# Nanobody variants against cytochrome B561

The target was cytochrome B561 from Pseudomonadota.

Target sequence: MLNSTAQIETSNPSRLIRRLCKHWSHKFEVSFDDQQGRIAFGEAQCLLTAGTGSLTAQVQTEDEAQLTRMETVVADHLQRMSADETFNFVWQR

Starting nanobody (numbered sequentially, not by an antibody scheme): QVQLVESGGGLVQPGGSLRLSCAASGRGFSKFIINWVRQPPGKGLEWVSGITASGRKKTYADSVEGRFTIIRDNDKKMVYLQMTSLKTEDTAVYYCAKGFYDGDDQLLTYEGQGTQVTVSS

Computed backbone of the complex, before any changes:
């Protein structure tokens, strides 16, 4: 199991969790509340955790190429879920 | 590792029906999201339908919604595509694939040769 984690600054991490999880709930199995979210992409998953003024995104998979792809997909989608914030993702493995 | 083999294609007239089968071998089938994709003559791959590992969520391309049904049986390691009201535009080689697809991004793996569906009067 490979992991990659990024933390971003945001004024409303719970809103980002809700919007991203609702966006993907049509296609994927998703669970979330104001503090945490999980999206199951089959062999891969994304975990979201709200902090004070921050959101932590973790992607997990067994395939390194899939991990890199999912980093990009999650970052792009989180950026689209914000109308007025620009995020800088630094993925740590 | 899971391997997927497609079957059930054939020649049908417009308005006809077919059921495609996707047989899995190997382990871990029940944890994969499975999709059907197709390649019409002279065109690139087009996503058709997907089903979550549990089978609780099913999705369809707009062009086939209401006519096609995806079904999985994890005990038998099978996925099916029940096609009805077939149109000439449905002519393609159909592949089943495991992996991620959300409309904008995809990481799909398919290894079979596909199964040919031809809709012609």

All structures and outcomes below were computed predictions, and none was measured.

## F to T at position 100

Mutating F to T at position 100, in the binder's CDR3 loop, was predicted to impair binding relative to the starting design, which served as the baseline. F100 had rested against a hydrophobic patch formed by target F28, F41, M70 and V73. The variant could not be placed confidently, plausibly because the small, polar threonine could not cover that surface. F100 was kept.

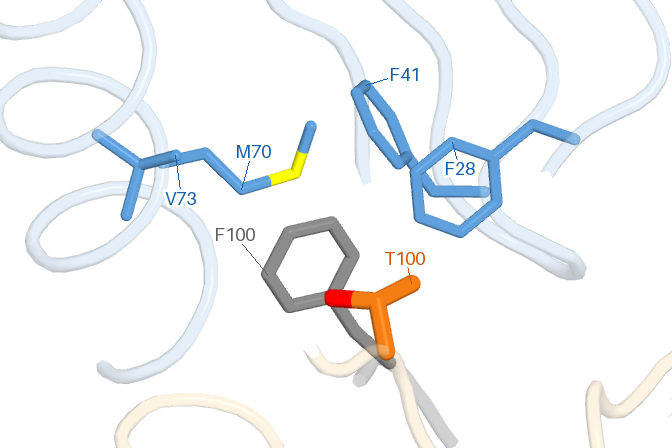
F to T at position 100, with the old side chain in gray, the new one in orange, and target F28, F41, M70 and V73 in blue. Dashes in these pictures mark polar contacts in a single prediction; the text counts only contacts that most of the models share.

## F to L at position 32

In CDR1, F to L at position 32 was predicted to be neutral. Both side chains packed against target E43, suggesting that a sizeable nonpolar residue could supply this contact without an aromatic ring. The baseline was unchanged.

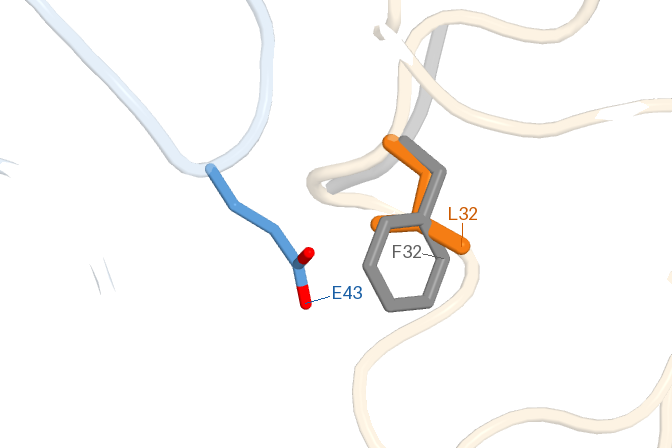
F to L at position 32, beside target E43.

## K to N at position 57 and F to L at position 100

Combining K to N at position 57, in CDR2, with F to L at position 100 was predicted to be strongly deleterious. In the baseline, K57 had hydrogen-bonded to the backbone of target S25, and F100 had occupied the hydrophobic patch. No reliable pose emerged. Both replacements were shorter and may have fallen short of those partners, but their effects could not be separated. Neither was kept.

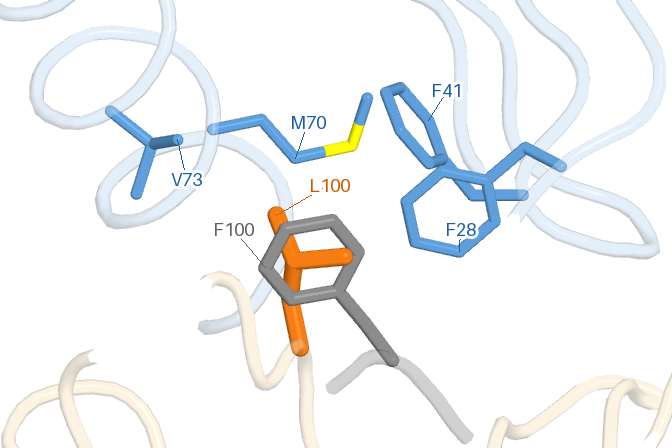
F to L at position 100, with target F28, F41, M70 and V73.

## F to K at position 100 and D to Q at position 102

F to K at position 100, together with D to Q at position 102, was predicted to impair binding severely. Binder D102 had formed hydrogen bonds with target W24 and H77 and lain against F28. The variant had no confident placement. It put a charge at the position facing the hydrophobic patch and removed a nearby carboxylate, either of which could have been costly. The baseline stood.

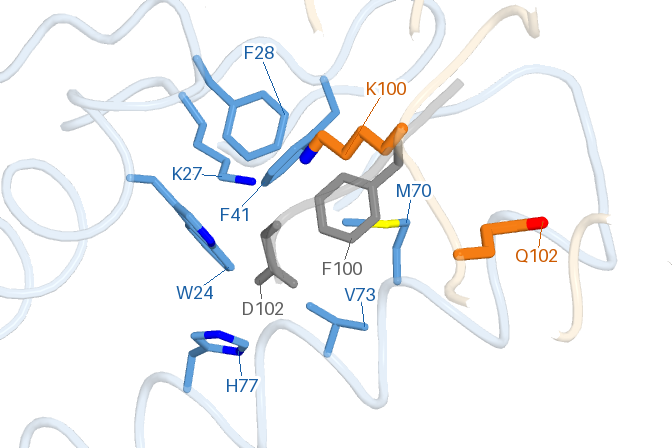
F to K at position 100 and D to Q at position 102, laid onto the baseline pose, with target W24, K27, F28, F41, M70, V73 and H77.

## F to N at position 32 and Y to F at position 101

The variant carrying F to N at position 32 and Y to F at position 101 was predicted to be deleterious and was dropped. Its binding geometry was uncertain. F32 had packed against target E43, whereas Y101 had only grazed target K27 and F28. Since leucine was tolerated at position 32, lost nonpolar bulk was one possible cause, although the missing tyrosine hydroxyl could not be excluded.

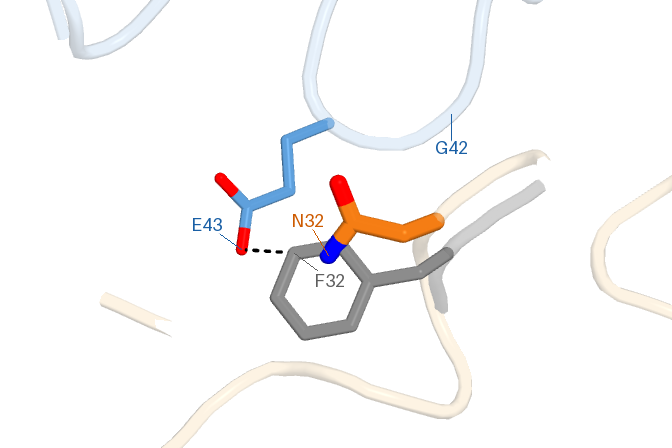
F to N at position 32, near target G42 and E43.

## F to Y at position 100 and Y to L at position 101

Impaired binding was also predicted for F to Y at position 100 with Y to L at position 101. The complex could not be modelled with confidence. Tyrosine preserved the ring at position 100 but added a hydroxyl, which may have been hard to bury in the hydrophobic patch. Leucine removed the ring that had brushed target K27 and F28, so the cause remained ambiguous. Both mutations were discarded.

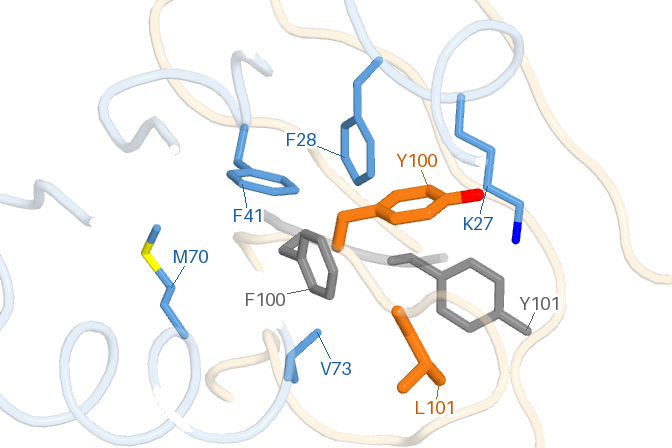
F to Y at position 100 and Y to L at position 101, with target K27, F28, F41, M70 and V73.

## K to I at position 57 and L to F at position 107

K to I at position 57, paired with L to F at position 107 in CDR3, was predicted to improve binding. Position 57 exchanged its hydrogen bond to the target S25 backbone for packing along the target loop at K27, F28 and E29. Where L107 had touched target Q66, F107 lay against R69, M70 and V73 on the same helix.

Elsewhere, binder D102 gained a salt bridge to target K27 and lost its packing against F28. Binder D104 lost a salt bridge to target R80, and binder D105 lost contact with target V73. Broader nonpolar packing probably outweighed these losses, though neither mutation could be credited alone. This variant became the baseline.

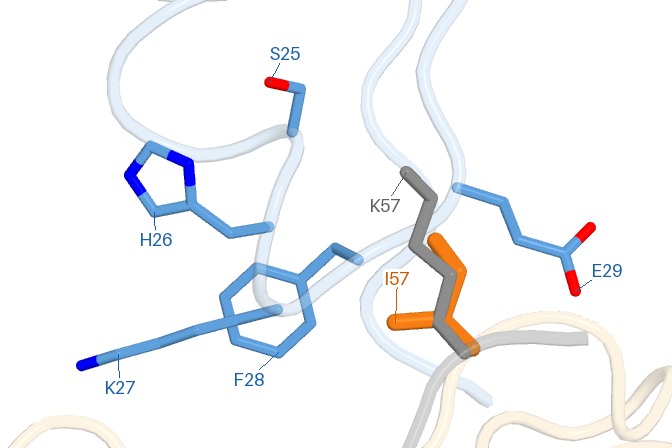
K to I at position 57, alongside target S25, H26, K27, F28 and E29.

## K to R at position 31 and D to E at position 102

Introducing K to R at position 31, in CDR1, and D to E at position 102 was predicted to be beneficial. R31, like the lysine before it, made only marginal contact with target G42 and E43. E102 kept the salt bridge to target K27 and added hydrogen bonds and packing with W24 and H77, while binder Y101 gained a backbone hydrogen bond with target K27. The contact changes centred on position 102, but this did not establish which mutation mattered. Both were carried forward.

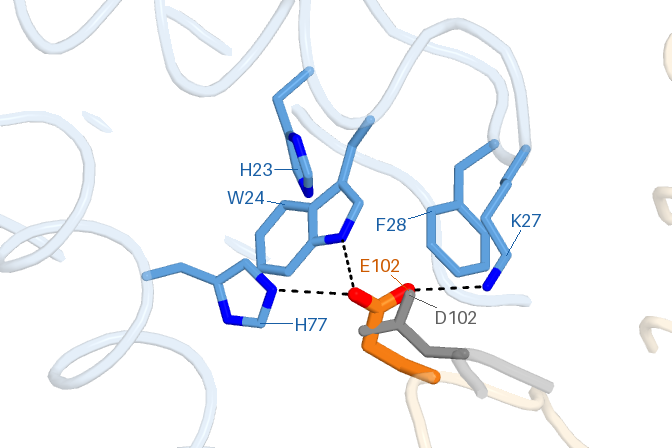
D to E at position 102, with target H23, W24, K27, F28 and H77.

## E to D at position 102

Reverting E to D at position 102 was predicted to be neutral. Aspartate retained the hydrogen bonds to target W24 and H77 and the salt bridge to K27. It packed against W24 and F28 instead of W24 and H77, and the backbone hydrogen bond of binder Y101 disappeared. Either acid therefore appeared adequate, hinting that R31 had contributed to the preceding gain in a way its sparse contacts did not explain. The baseline kept E102.

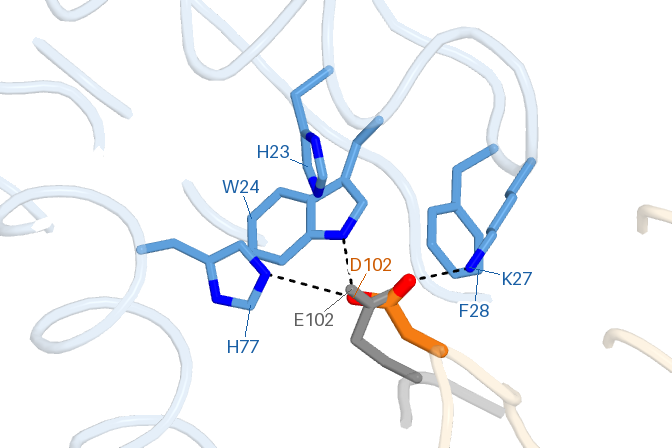
E to D at position 102, with target H23, W24, K27, F28 and H77.

## Q to Y at position 106

In CDR3, Q to Y at position 106 was predicted to be deleterious. The backbone hydrogen bond with target R69 survived, but the packing that glutamine had made against R69 did not, and binder F107 lost contact with target M70. Target E43 gained a backbone-to-backbone hydrogen bond with binder R31 and a salt bridge with binder K98. These apparently failed to offset a looser fit against the helix, and Q106 was retained.

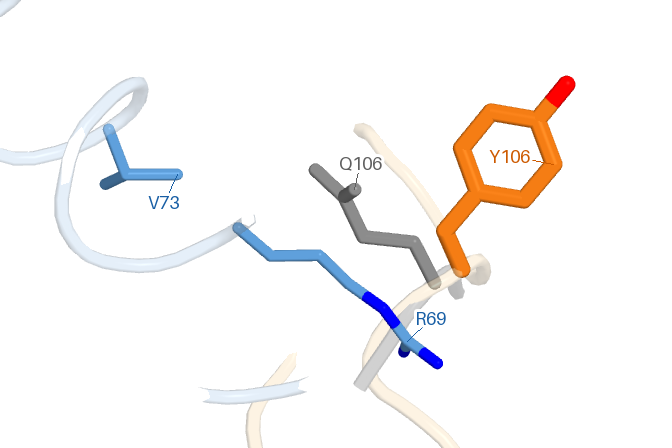
Q to Y at position 106, near target R69 and V73.

## T to K at position 52 and I to T at position 57

Two CDR2 mutations, T to K at position 52 and I to T at position 57, were together predicted to impair binding greatly. T52 had packed against and hydrogen-bonded to target E29, and I57 had lain along target K27 to E29. No dependable pose was obtained. Although lysine could in principle pair with E29, it may have been too long for this site, while threonine offered less nonpolar surface than isoleucine. The pair was rejected.

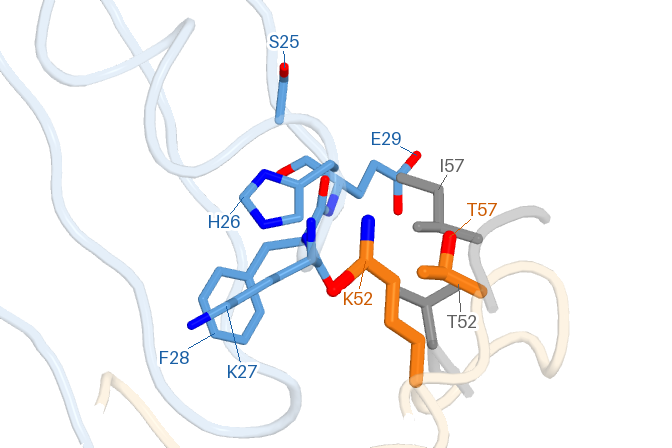
T to K at position 52 and I to T at position 57, with target S25, H26, K27, F28 and E29.

## T to S at position 59 and F to K at position 107

A strongly deleterious effect was predicted for T to S at position 59 with F to K at position 107. T59, at the edge of CDR2, had touched target K27, and F107 had covered target Q66, R69, M70 and V73. The variant's placement was unresolved. Lysine seemed poorly suited to a partly hydrophobic surface beside the positive R69, though losing the threonine methyl group may also have mattered. The baseline was unchanged.

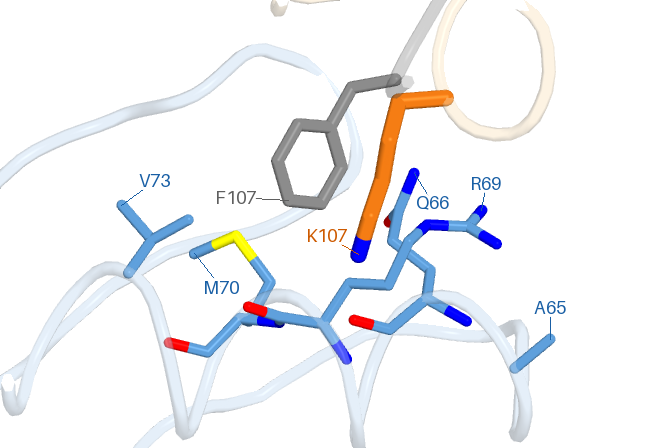
F to K at position 107, laid onto the baseline pose, with target A65, Q66, R69, M70 and V73.

## F to W at position 100

On its own, F to W at position 100 was predicted to improve binding. In the baseline, F100 had contacted target F28, F41 and M70. Tryptophan kept these partners and also reached R69 and V73, suggesting that its larger ring system filled the patch more completely.

Backbone hydrogen bonds appeared between binder R31 and target E43 and between binder S54 and target E29, while that between binder Y101 and target K27 was lost. Binder E102 gained packing against target F28 but gave up its hydrogen bond to W24 and salt bridge to K27. W100 entered the baseline.

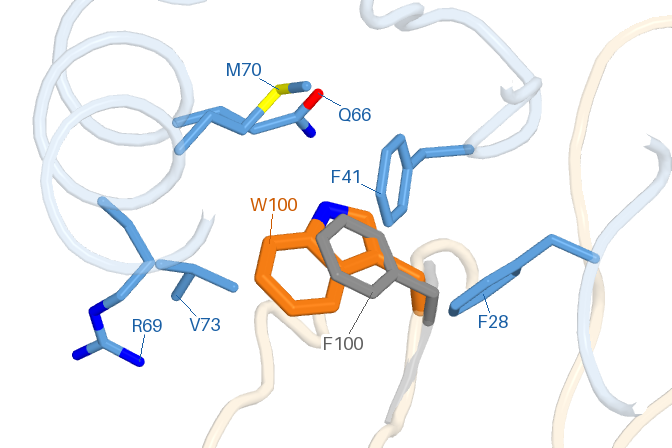
F to W at position 100, with target F28, F41, Q66, R69, M70 and V73.

## Q to E at position 106

Q to E at position 106 was predicted to be strongly deleterious. The backbone hydrogen bond with target R69 persisted, but glutamate formed no salt bridge with it. Binder W100 lost its packing against target R69, M70 and V73, even as binder E102 regained its bonds to target W24 and K27 and binder R31 packed against target E43. Another charge in an already acidic CDR3 may have shifted the loop away from the helix. The mutation was not adopted.

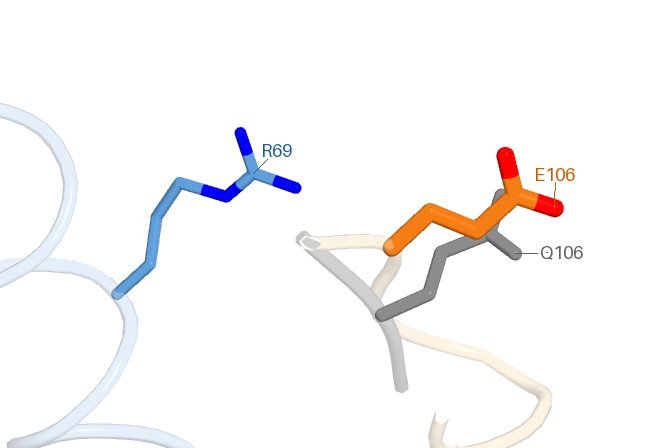
Q to E at position 106, beside target R69.

## I to K at position 57 and D to Y at position 105

Together, I to K at position 57 and D to Y at position 105 were predicted to impair binding. K57 recovered the hydrogen bond to the target S25 backbone at the expense of packing along K27 to E29. In CDR3, D105 had touched target V73 and formed a salt bridge with R80, whereas Y105 only packed against T72 and V73.

Binder Y101 and E102 regained polar contacts, but E102 lost its packing against target F28, and binder W100 no longer reached target R69 and V73. Reduced packing or the missing salt bridge could have explained the result. Neither mutation was kept.

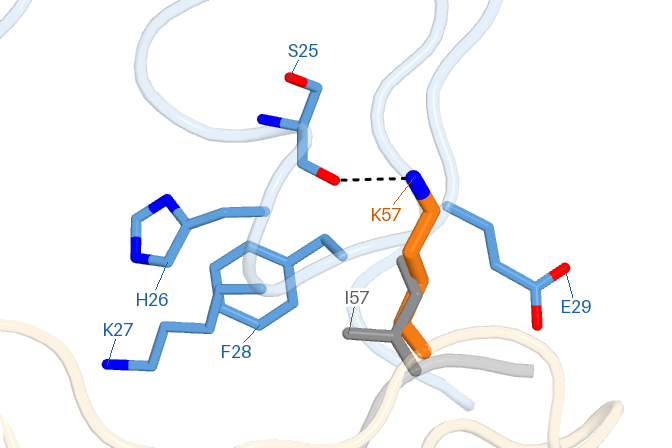
I to K at position 57, alongside target S25, H26, K27, F28 and E29.

## G to T at position 103

The CDR3 mutation G to T at position 103 was predicted to be deleterious. Both residues only brushed target K27, so the contacts did not explain the outcome. Glycine may have allowed a backbone shape less accessible to the branched threonine, and it was retained.

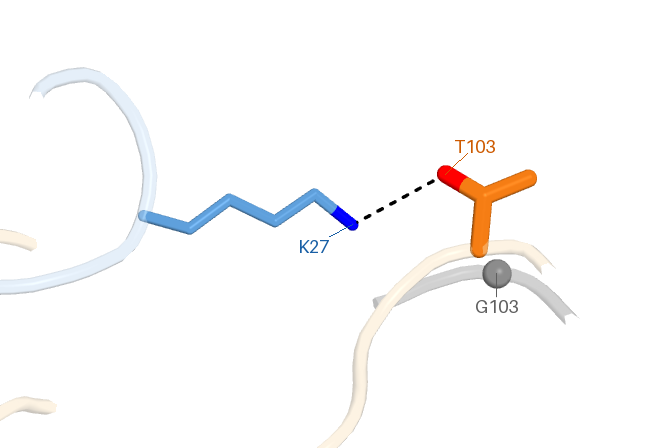
G to T at position 103, near target K27.

## The resulting design and the target's preferences

The best design carried K to R at position 31, K to I at position 57, F to W at position 100, D to E at position 102 and L to F at position 107. Together these mutations were predicted to improve binding greatly over the start, and the interface was modelled with confidence.

Final sequence: QVQLVESGGGLVQPGGSLRLSCAASGRGFSRFIINWVRQPPGKGLEWVSGITASGRIKTYADSVEGRFTIIRDNDKKMVYLQMTSLKTEDTAVYYCAKGWYEGDDQFLTYEGQGTQVTVSS

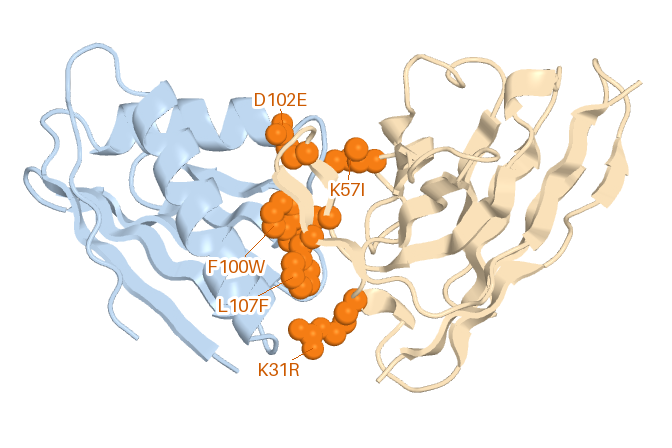
The whole final complex, with the target in pale blue, the binder in pale orange and the side chains that differ from the start as orange spheres.

The predictions most clearly favored a large, mostly nonpolar aromatic residue at binder position 100, where tryptophan spanned target F28, F41, R69, M70 and V73. They also favored, as a pair, isoleucine at position 57 along the target's K27 to E29 loop and phenylalanine at position 107. The latter's partners varied between models and were target D63, A65 and Q66 in the final complex.

Around this core, either acid suited position 102 near target W24, and phenylalanine or leucine suited position 32 against target E43, whose backbone bonded to binder R31. The favored design also retained binder T52 and S54 as hydrogen-bond partners for target E29, and binder D105 opposite target R80, although none of these three was tested alone.

Single mutations argued against threonine at positions 100 and 103, and against tyrosine or especially glutamate in place of Q106. Lysine at positions 52, 100 and 107 was disfavored too, but was only tested alongside other mutations. Overall, the predictions favored preserving broad hydrophobic packing over gaining polar contacts at its expense.